# Side-chain changes in a nanobody against a bacterial Fe(2+)-trafficking protein

A glutamine on a helix of the target, the Fe(2+)-trafficking protein from Chloroflexota bacterium, marks the binding site: it both packs against CDR3 of the starting nanobody and hydrogen-bonds to that loop's backbone. All structures and binding outcomes here are computed, not measured, and may be mistaken.

Target sequence: MHWSRCGGGRDRGRAHAGGTITGTLEIVCRRCGQRKQAFASAPLPGKWGAIVREQTCPDCWREWVDEQTRVINHEHLQPSQPAHRAVLYERMAAFLKLER

Starting binder sequence: QVQLVESGGGSVQAGGSLRLSCAASGNTGSILYMGWFRQGPGKEREGVASINTVDGDTYYTDSVKGRFTISQDNAKNTIYLQMNSLKPEDTAMYFCAGNITLAPGPLDPSLYNYWGRGTQVTVSS

Folding the sequences together gives this model.
Amino acid sequence: MHWSRCGGGRDRGRAHAGGTITGTLEIVCRRCGQRKQAFASAPLPGKWGAIVREQTCPDCWREWVDEQTRVINHEHLQPSQPAHRAVLYERMAAFLKLER
Amino acid sequence: QVQLVESGGGSVQAGGSLRLSCAASGNTGSILYMGWFRQGPGKEREGVASINTVDGDTYYTDSVKGRFTISQDNAKNTIYLQMNSLKPEDTAMYFCAGNITLAPGPLDPSLYNYWGRGTQVTVSS
Repeated sequence: MHWSRCGGGRDRGRAHAGGTITGTLEIVCRRCGQRKQAFASAPLPGKWGAIVREQTCPDCWREWVDEQTRVINHEHLQPSQPAHRAVLYERMAAFLKLER
Repeated sequence: QVQLVESGGGSVQAGGSLRLSCAASGNTGSILYMGWFRQGPGKEREGVASINTVDGDTYYTDSVKGRFTISQDNAKNTIYLQMNSLKPEDTAMYFCAGNITLAPGPLDPSLYNYWGRGTQVTVSS
């Protein structure tokens, strides 16, 4: 019952070519713990993007975007600078509870 | 903090051209994306064009491709929108916006942190 499918959210073959992964792929979000629809494409580039696509639901990603604004302003970060981006990626990983 | 000031709006006849400018001031080093958004009467604000200020990549909504060009000054504090072959449906308030986060939805207004007051563009038939 509860560990099985709850219905909808998976397409057994939207193009039905079998094995097709649709825009309805689900994950268990590491931050909120809920089964949610995953991003169809990564919300940022690179290996962090692949990690976030696999581990973060869109709602928790939105929460990080809002938190990122606060972090940037409070800590006077300039995301155009590579060292400051590295700080933001570490804060992202902590906030979203990402596993690397 | 970042301030954005648009200029260059006005009225033109269909087929005409306008060039919008947006000057950024304040903590401009925090801005990763700058872009143009527009809002027509009774419509939601939509992305028109944006530019990644670090690598120069540009993004356009489909209805303006081939007609509008976004560019930035080498000093990186000003962006421009060259609008050619204007149509009445381009009539809107045009807003400059800046995104300071690592969330690269370049035409998504909900990801932009700073906004100008807007400049009106009116295209008569």

Numbering is sequential along each chain and follows no antibody scheme. Each design changes the incumbent, the best binder so far, and is compared with it. Changes carry forward only where stated.

## 1. Thr101Ile + Ala103Ser

In the binder's CDR3, Thr101 lies against target Gln68 and Thr69, and Ala103 against target Trp61 and Val65. In this variant, predicted recognition of the target is far poorer than in the incumbent. No reliable bound arrangement emerges, and the effects of the two changes cannot be separated.

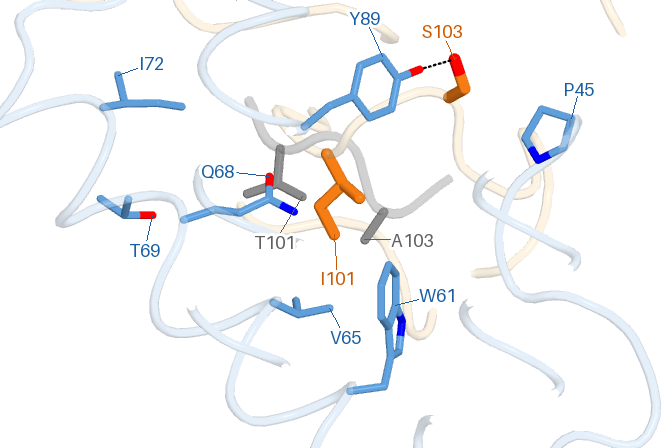
Thr101Ile + Ala103Ser near target Trp61, Val65, Gln68 and Thr69, with old side chains gray, new ones orange and target residues blue. The close-ups each come from a single predicted structure, whose polar contacts are dashed; a bond that most other predictions lack is treated as absent in the text.

## 2. Ala103Leu

The methyl group of binder Ala103 meets target Trp61 and Val65. Introduced into the binder, Ala103Leu gives a severely compromised predicted affinity. The complex is poorly defined, possibly because leucine needs more room than this helix face offers.

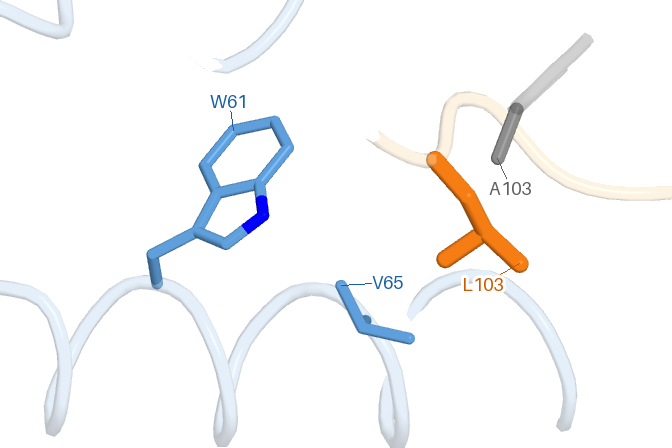
Ala103Leu beside target Trp61 and Val65.

## 3. Leu102Phe

Binder Leu102 sits among target Gln68, Arg85, Leu88 and Tyr89, and its backbone hydrogen-bonds to Gln68. For binding to the target, Leu102Phe is predicted to be highly detrimental. The binder has no dependable placement, which suggests that a rigid aromatic ring fits poorly in the space leucine occupies.

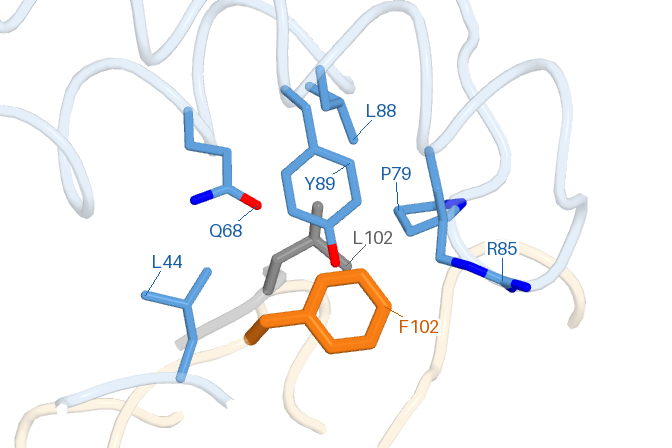
Leu102Phe laid onto the incumbent's pose, near target Gln68, Arg85, Leu88 and Tyr89.

## 4. Ser30Val + Thr101Ile

Binder Ser30, in CDR1, grazes target Leu77, Gln78 and Pro79, while Thr101 rests on target Gln68 and Thr69. Relative to the incumbent, the pair is predicted to disfavor complex formation. New contacts cannot be assigned with confidence. Thr101Ile is shared with design 1 and may be responsible, but neither design isolates it.

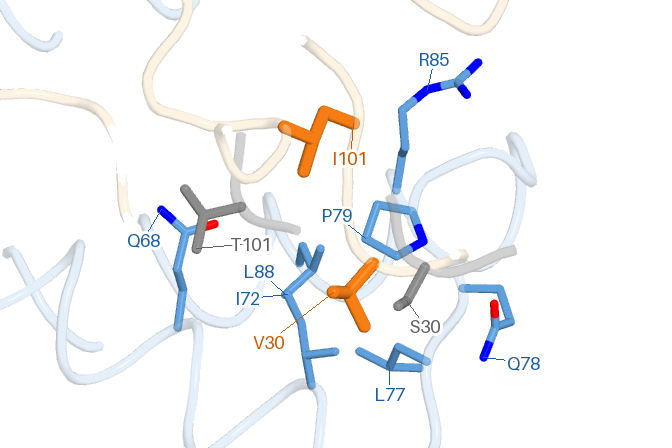
Ser30Val + Thr101Ile with target Gln68, Ile72, Leu77, Gln78 and Pro79.

## 5. Ala103Ser + Pro104Gly

Binder Ala103 contacts target Trp61 and Val65, and Pro104 lies on the target loop at Pro43 and Leu44. In this variant, predicted recognition is greatly improved over the incumbent, and both changes carry forward.

Ser103 still meets target Val65, and Gly104 forms a backbone-to-backbone hydrogen bond with target Pro43. Packing is lost between binder Leu32 and target Pro79, and between binder Leu102 and target Gln68. Glycine has the backbone NH and flexibility that proline lacks, which plausibly allows the new bond, although neither change can be credited alone.

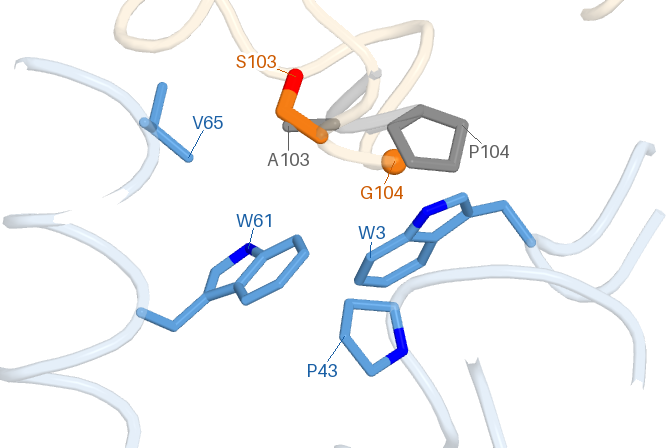
Ala103Ser + Pro104Gly near target Pro43, Trp61 and Val65, with the old binder laid onto the new pose.

## 6. Leu102Phe

In the revised loop, binder Leu102 keeps its backbone bond to target Gln68 and nestles against Arg85, Leu88 and Tyr89. Introduced here, Leu102Phe gives a sharply reduced predicted affinity. Again no clear binding mode appears, so the apparent mismatch of the ring persists with different neighbors.

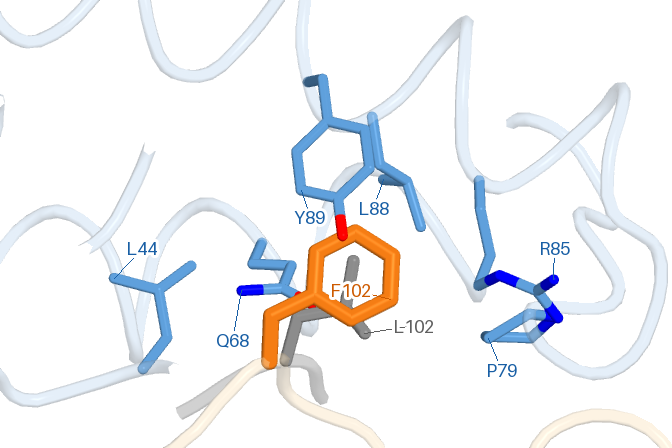
Leu102Phe among target Leu44, Gln68, Arg85, Leu88 and Tyr89.

## 7. Ser30Val

Binder Ser30 makes only glancing contact with target Leu77, Gln78 and Pro79. For binding to the target, Ser30Val is predicted to be beneficial, and it joins the incumbent.

Val30 packs against target Pro79, and binder Leu32 regains its contact with that proline, while binder Asn113 loses its hydrogen bond to target Thr69. A nonpolar side chain probably suits the proline ring better than a hydroxyl does. The result adds to the suspicion of Thr101Ile in design 4, though the background differs.

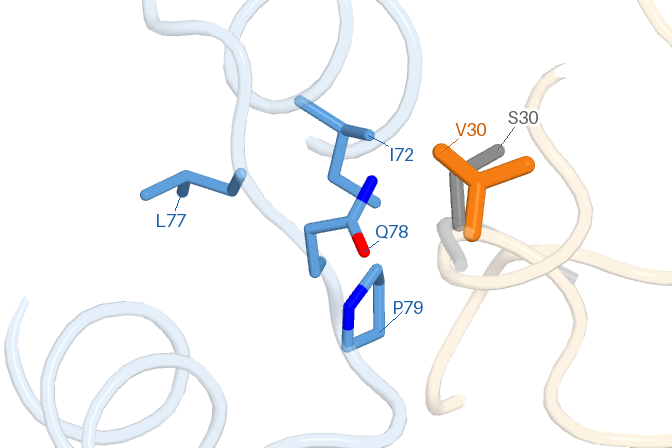
Ser30Val beside target Ile72, Leu77, Gln78 and Pro79.

## 8. Gly29Ala + Thr101Ile

The backbone of binder Gly29 hydrogen-bonds to target Ser80, and Thr101 now touches target Val65, Gln68 and Thr69. Relative to the incumbent, the pair is predicted to strongly disfavor complex formation. The bound geometry is uncertain. An added methyl could crowd CDR1, or isoleucine could suit the partly polar helix surface less well than threonine.

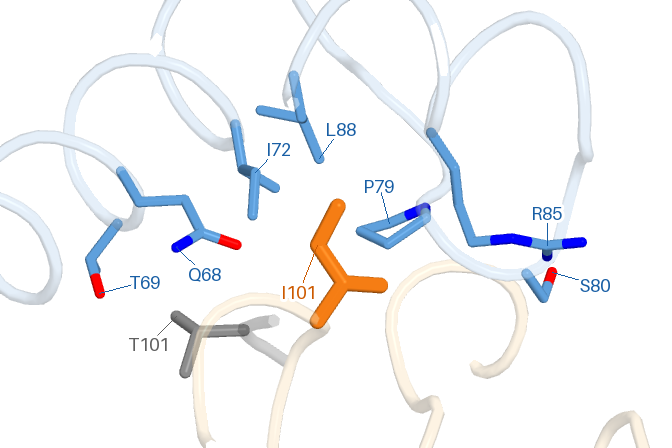
Thr101Ile laid onto the incumbent's pose, near target Gln68, Thr69 and Ile72.

## 9. Ile100Leu + Leu111Ile

Binder Ile100 rests against target Ile72, while Leu111 only brushes target Val65. In this variant, computed recognition is much poorer than in the incumbent. No trustworthy complex results. Both changes preserve size and hydrophobicity, so side-chain branching probably matters at one or both positions.

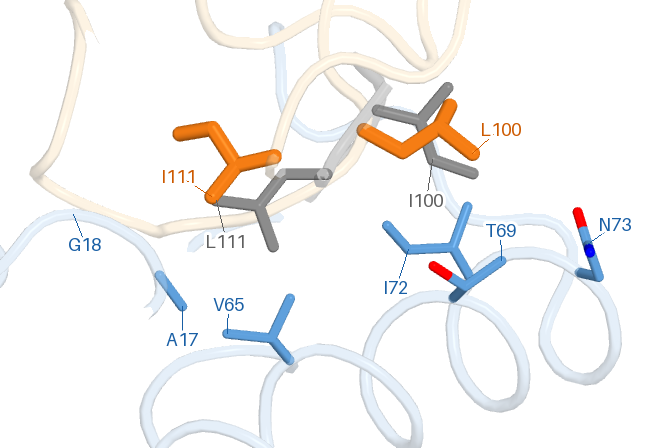
Ile100Leu + Leu111Ile with target Ala17, Val65, Thr69 and Ile72.

## 10. Leu32Ile + Ile100Glu

Binder Leu32 and Ile100 make nonpolar contacts with target Pro79 and Ile72, respectively. Together, the changes give a heavily compromised predicted affinity. The binder's position is unresolved. Placing a carboxylate against target Ile72 is likely to be costly, but Leu32Ile may also contribute.

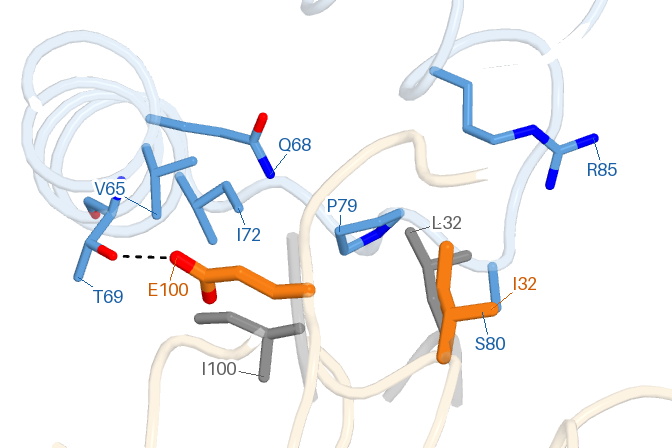
Leu32Ile + Ile100Glu near target Thr69, Ile72, Pro79 and Ser80.

## 11. Leu102Thr

Binder Leu102 engages target Arg85, Leu88 and Tyr89, with its backbone bonded to Gln68. For binding, Leu102Thr is expected to be very detrimental. No convincing pose is found; the shorter, more polar threonine presumably leaves this largely hydrophobic patch underfilled.

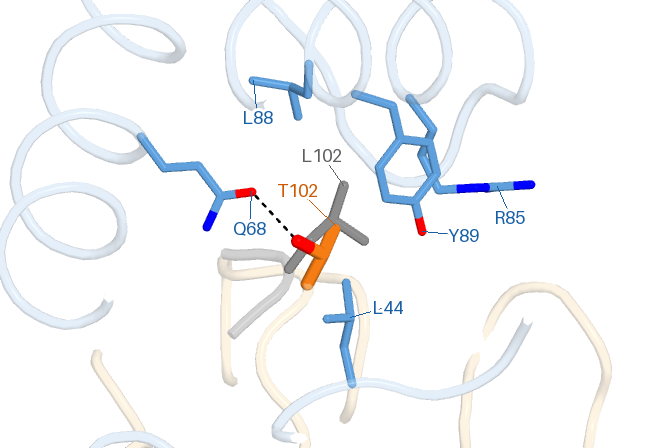
Leu102Thr among target Gln68, Arg85, Leu88 and Tyr89.

## 12. Gly29Gln + Ser110Glu

Binder Gly29 bonds through its backbone to target Ser80, and Ser110 lies at the edge of contact with target Arg62. Relative to the incumbent, the pair is computed to make complex formation far less favorable.

Gln29 keeps the Ser80 bond and adds packing and a hydrogen bond with target Gln78, while Glu110 forms a salt bridge with target Arg62. The pose shifts, bringing binder Pro106 onto target Trp3 and binder Leu111 onto target Ala17. However, binder Asn27 and Ser103 lose their hydrogen bonds to target Gln78 and Trp61, respectively, and Thr101 leaves target Val65. The new interactions apparently fail to repay the disturbance.

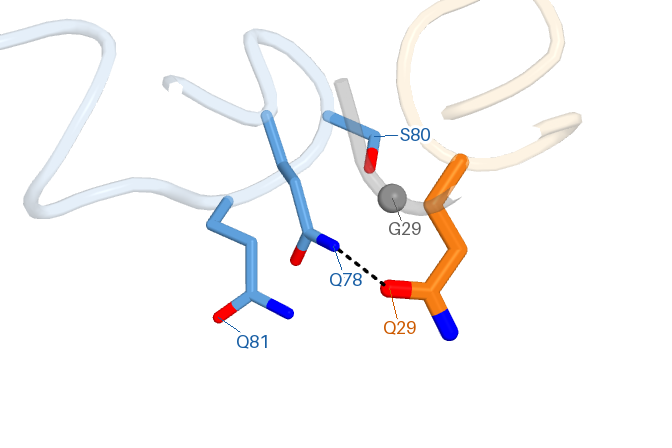
Gly29Gln beside target Gln78, Ser80 and Gln81.

## 13. Asn99Arg

Binder Asn99, in CDR3, has no consistent contact with the target. In the Asn99Arg variant, predicted recognition is far poorer than in the incumbent. The complex is ill defined, and the contacts do not explain why. An effect on the shape of CDR3 is one possibility.

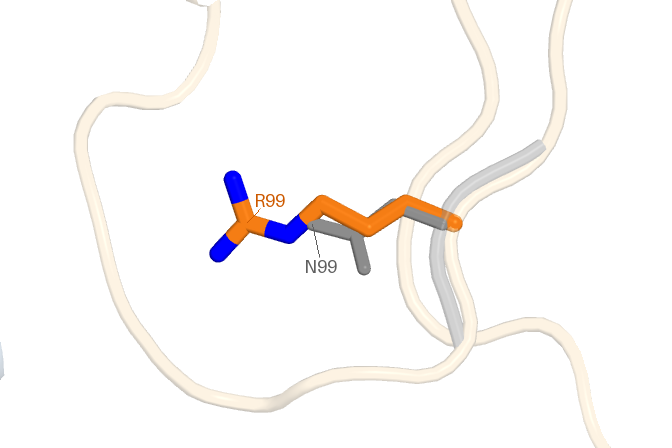
Asn99Arg laid onto the incumbent's pose, with no target residue close enough to draw.

## 14. Gly29His + Leu102Ile

Binder Gly29 and Leu102 make backbone hydrogen bonds to target Ser80 and Gln68, respectively, and Leu102 also meets target Arg85, Leu88 and Tyr89. Introduced together, the changes give a much lower predicted affinity.

Ile102 retains the leucine's contacts, whereas His29 gives up the Ser80 bond and leans on target Gln78. Binder Asn27 loses its bond to Gln78, and Thr101 its packing with target Val65 and Thr69, although binder Ile100, Leu111 and Asn113 gain contacts on that helix. As in design 12, a large residue at position 29 may displace Asn27, but a cost from Leu102Ile cannot be excluded.

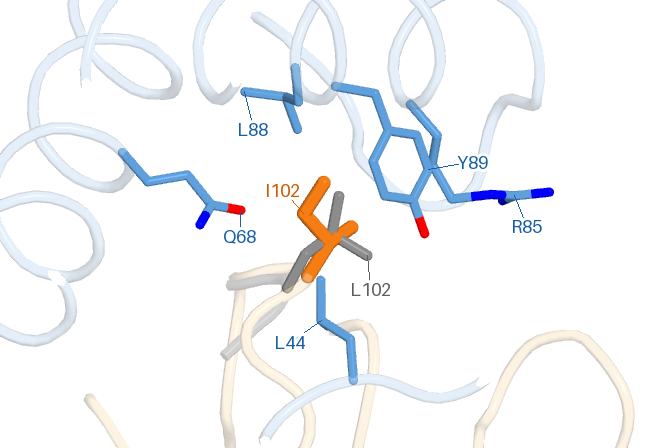
Leu102Ile with target Leu44, Gln68, Arg85, Leu88 and Tyr89.

## 15. Val30Met

Binder Val30 sits against target Pro79. For binding to the target, Val30Met is predicted to be beneficial, and it carries forward.

Met30 only skims target Ile72, Asn73, Leu77, Gln78 and Pro79, and binder Thr101 loses its packing with target Val65. These contacts do not readily explain the gain. A long, flexible, nonpolar side chain may loosely cover more of the junction between helix and loop.

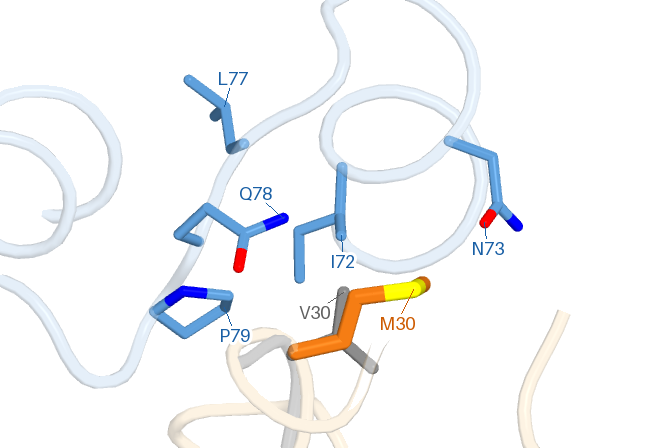
Val30Met near target Ile72, Asn73, Leu77, Gln78 and Pro79.

## 16. Leu32Phe

Binder Leu32 lies on the ring of target Pro79. Relative to the incumbent, Leu32Phe is predicted to strongly disfavor complex formation. The variant cannot be placed reliably, perhaps because phenylalanine is too bulky for the gap between CDR1 and the target loop.

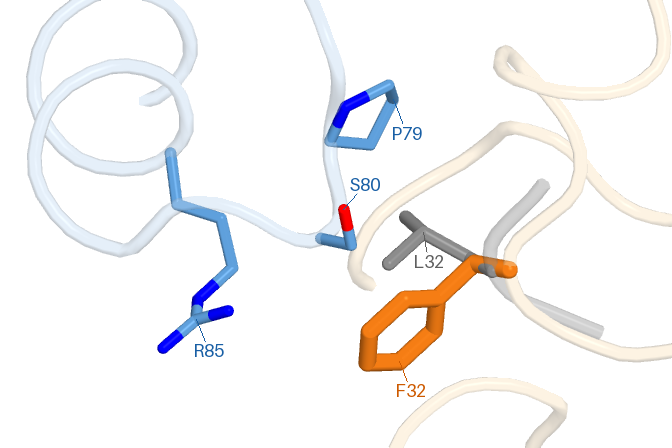
Leu32Phe beside target Pro79, Ser80 and Arg85.

## 17. Ile100Phe

Binder Ile100 makes an aliphatic contact with target Ile72. In the Ile100Phe variant, modelled recognition is much poorer than in the incumbent. Phe100 keeps that contact and reaches target Thr69, and binder Leu102 regains packing with target Gln68. The added contacts leave the loss unexplained, though accommodating the ring may strain the loop.

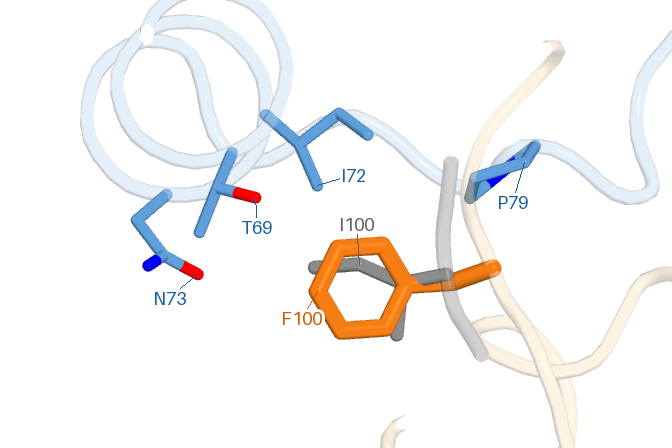
Ile100Phe with target Thr69, Ile72, Asn73 and Pro79.

## 18. Ile100Arg + Asp108Glu

Binder Ile100 abuts target Ile72, and Asp108 lightly touches target Ala17 and Gly18. Introduced into the binder, the pair gives a severely compromised predicted affinity. No well-defined interface remains. As in design 10, a charge facing target Ile72 is a likely cause, but the second change prevents a firm assignment.

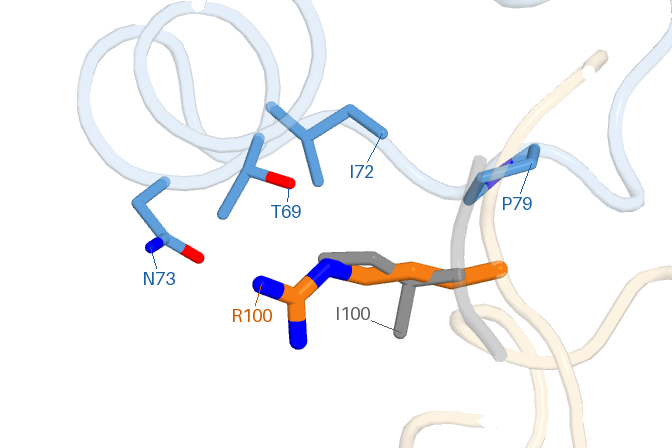
Ile100Arg near target Thr69, Ile72, Asn73 and Pro79.

## 19. Thr101Ile + Ser110Asp

Binder Thr101 contacts target Gln68 and Thr69, and Ser110 hydrogen-bonds to target Arg62 in this incumbent. For binding, the pair is predicted to be highly detrimental. The pose is too uncertain to show new contacts. Isoleucine at 101 and an acid at 110 have each appeared in other poorer designs, so either could be responsible.

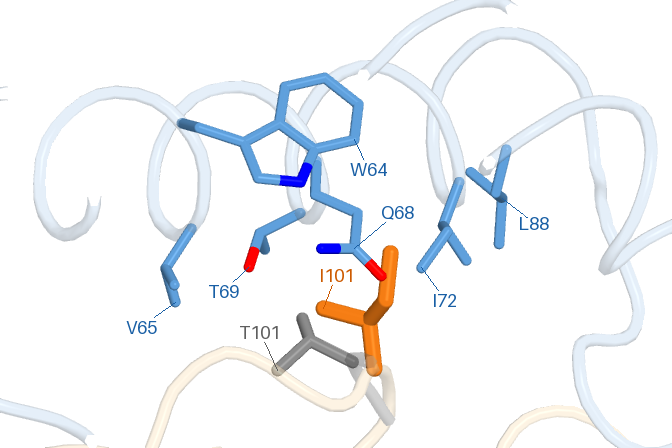
Thr101Ile laid onto the incumbent's pose, near target Val65, Gln68, Thr69 and Ile72.

## The best design and what the target favors

The best binder is design 15, which carries Ser30Met + Ala103Ser + Pro104Gly relative to the start. Its predicted binding is far better than that of the starting nanobody, and its interface is modelled with confidence.

Final binder sequence: QVQLVESGGGSVQAGGSLRLSCAASGNTGMILYMGWFRQGPGKEREGVASINTVDGDTYYTDSVKGRFTISQDNAKNTIYLQMNSLKPEDTAMYFCAGNITLSGGPLDPSLYNYWGRGTQVTVSS

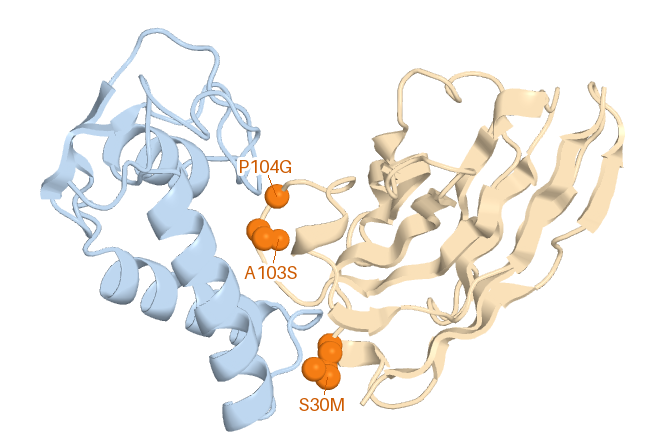
The whole final complex, with the target pale blue, the binder pale orange and the side chains that differ from the start as orange spheres.

The predictions favor a CDR3 with closely fitted aliphatic side chains: Ile100 on target Ile72, and Leu102 against target Arg85, Leu88 and Tyr89 with its backbone bonded to Gln68. Between them, the small, polar Thr101 lies on target Gln68 and Thr69. Ser103 and Gly104 are favored as a pair, making backbone hydrogen bonds to target Trp61 and Pro43. Further along the binder, Ser110 bonds to target Arg62 and Leu111 meets target Ala17.

At the target loop from Gln78 to Ser80, the predictions favor keeping binder Asn27 and Gly29 for hydrogen bonding and Leu32 for packing, alongside Val54 of CDR2, which was never varied. Binder position 30 does better with a nonpolar residue, methionine most of all among those tried.

The predictions argue against phenylalanine at binder positions 32, 100 and 102, threonine at 102, leucine at 103 and arginine at 99. Charge at 100, isoleucine at 101, acids at 110 and larger residues at 29 also fare poorly, although only paired changes test them. Overall, the computed preference is for snug aliphatic packing and small residues where the backbone approaches the target; extra contacts alone do not ensure better predicted binding.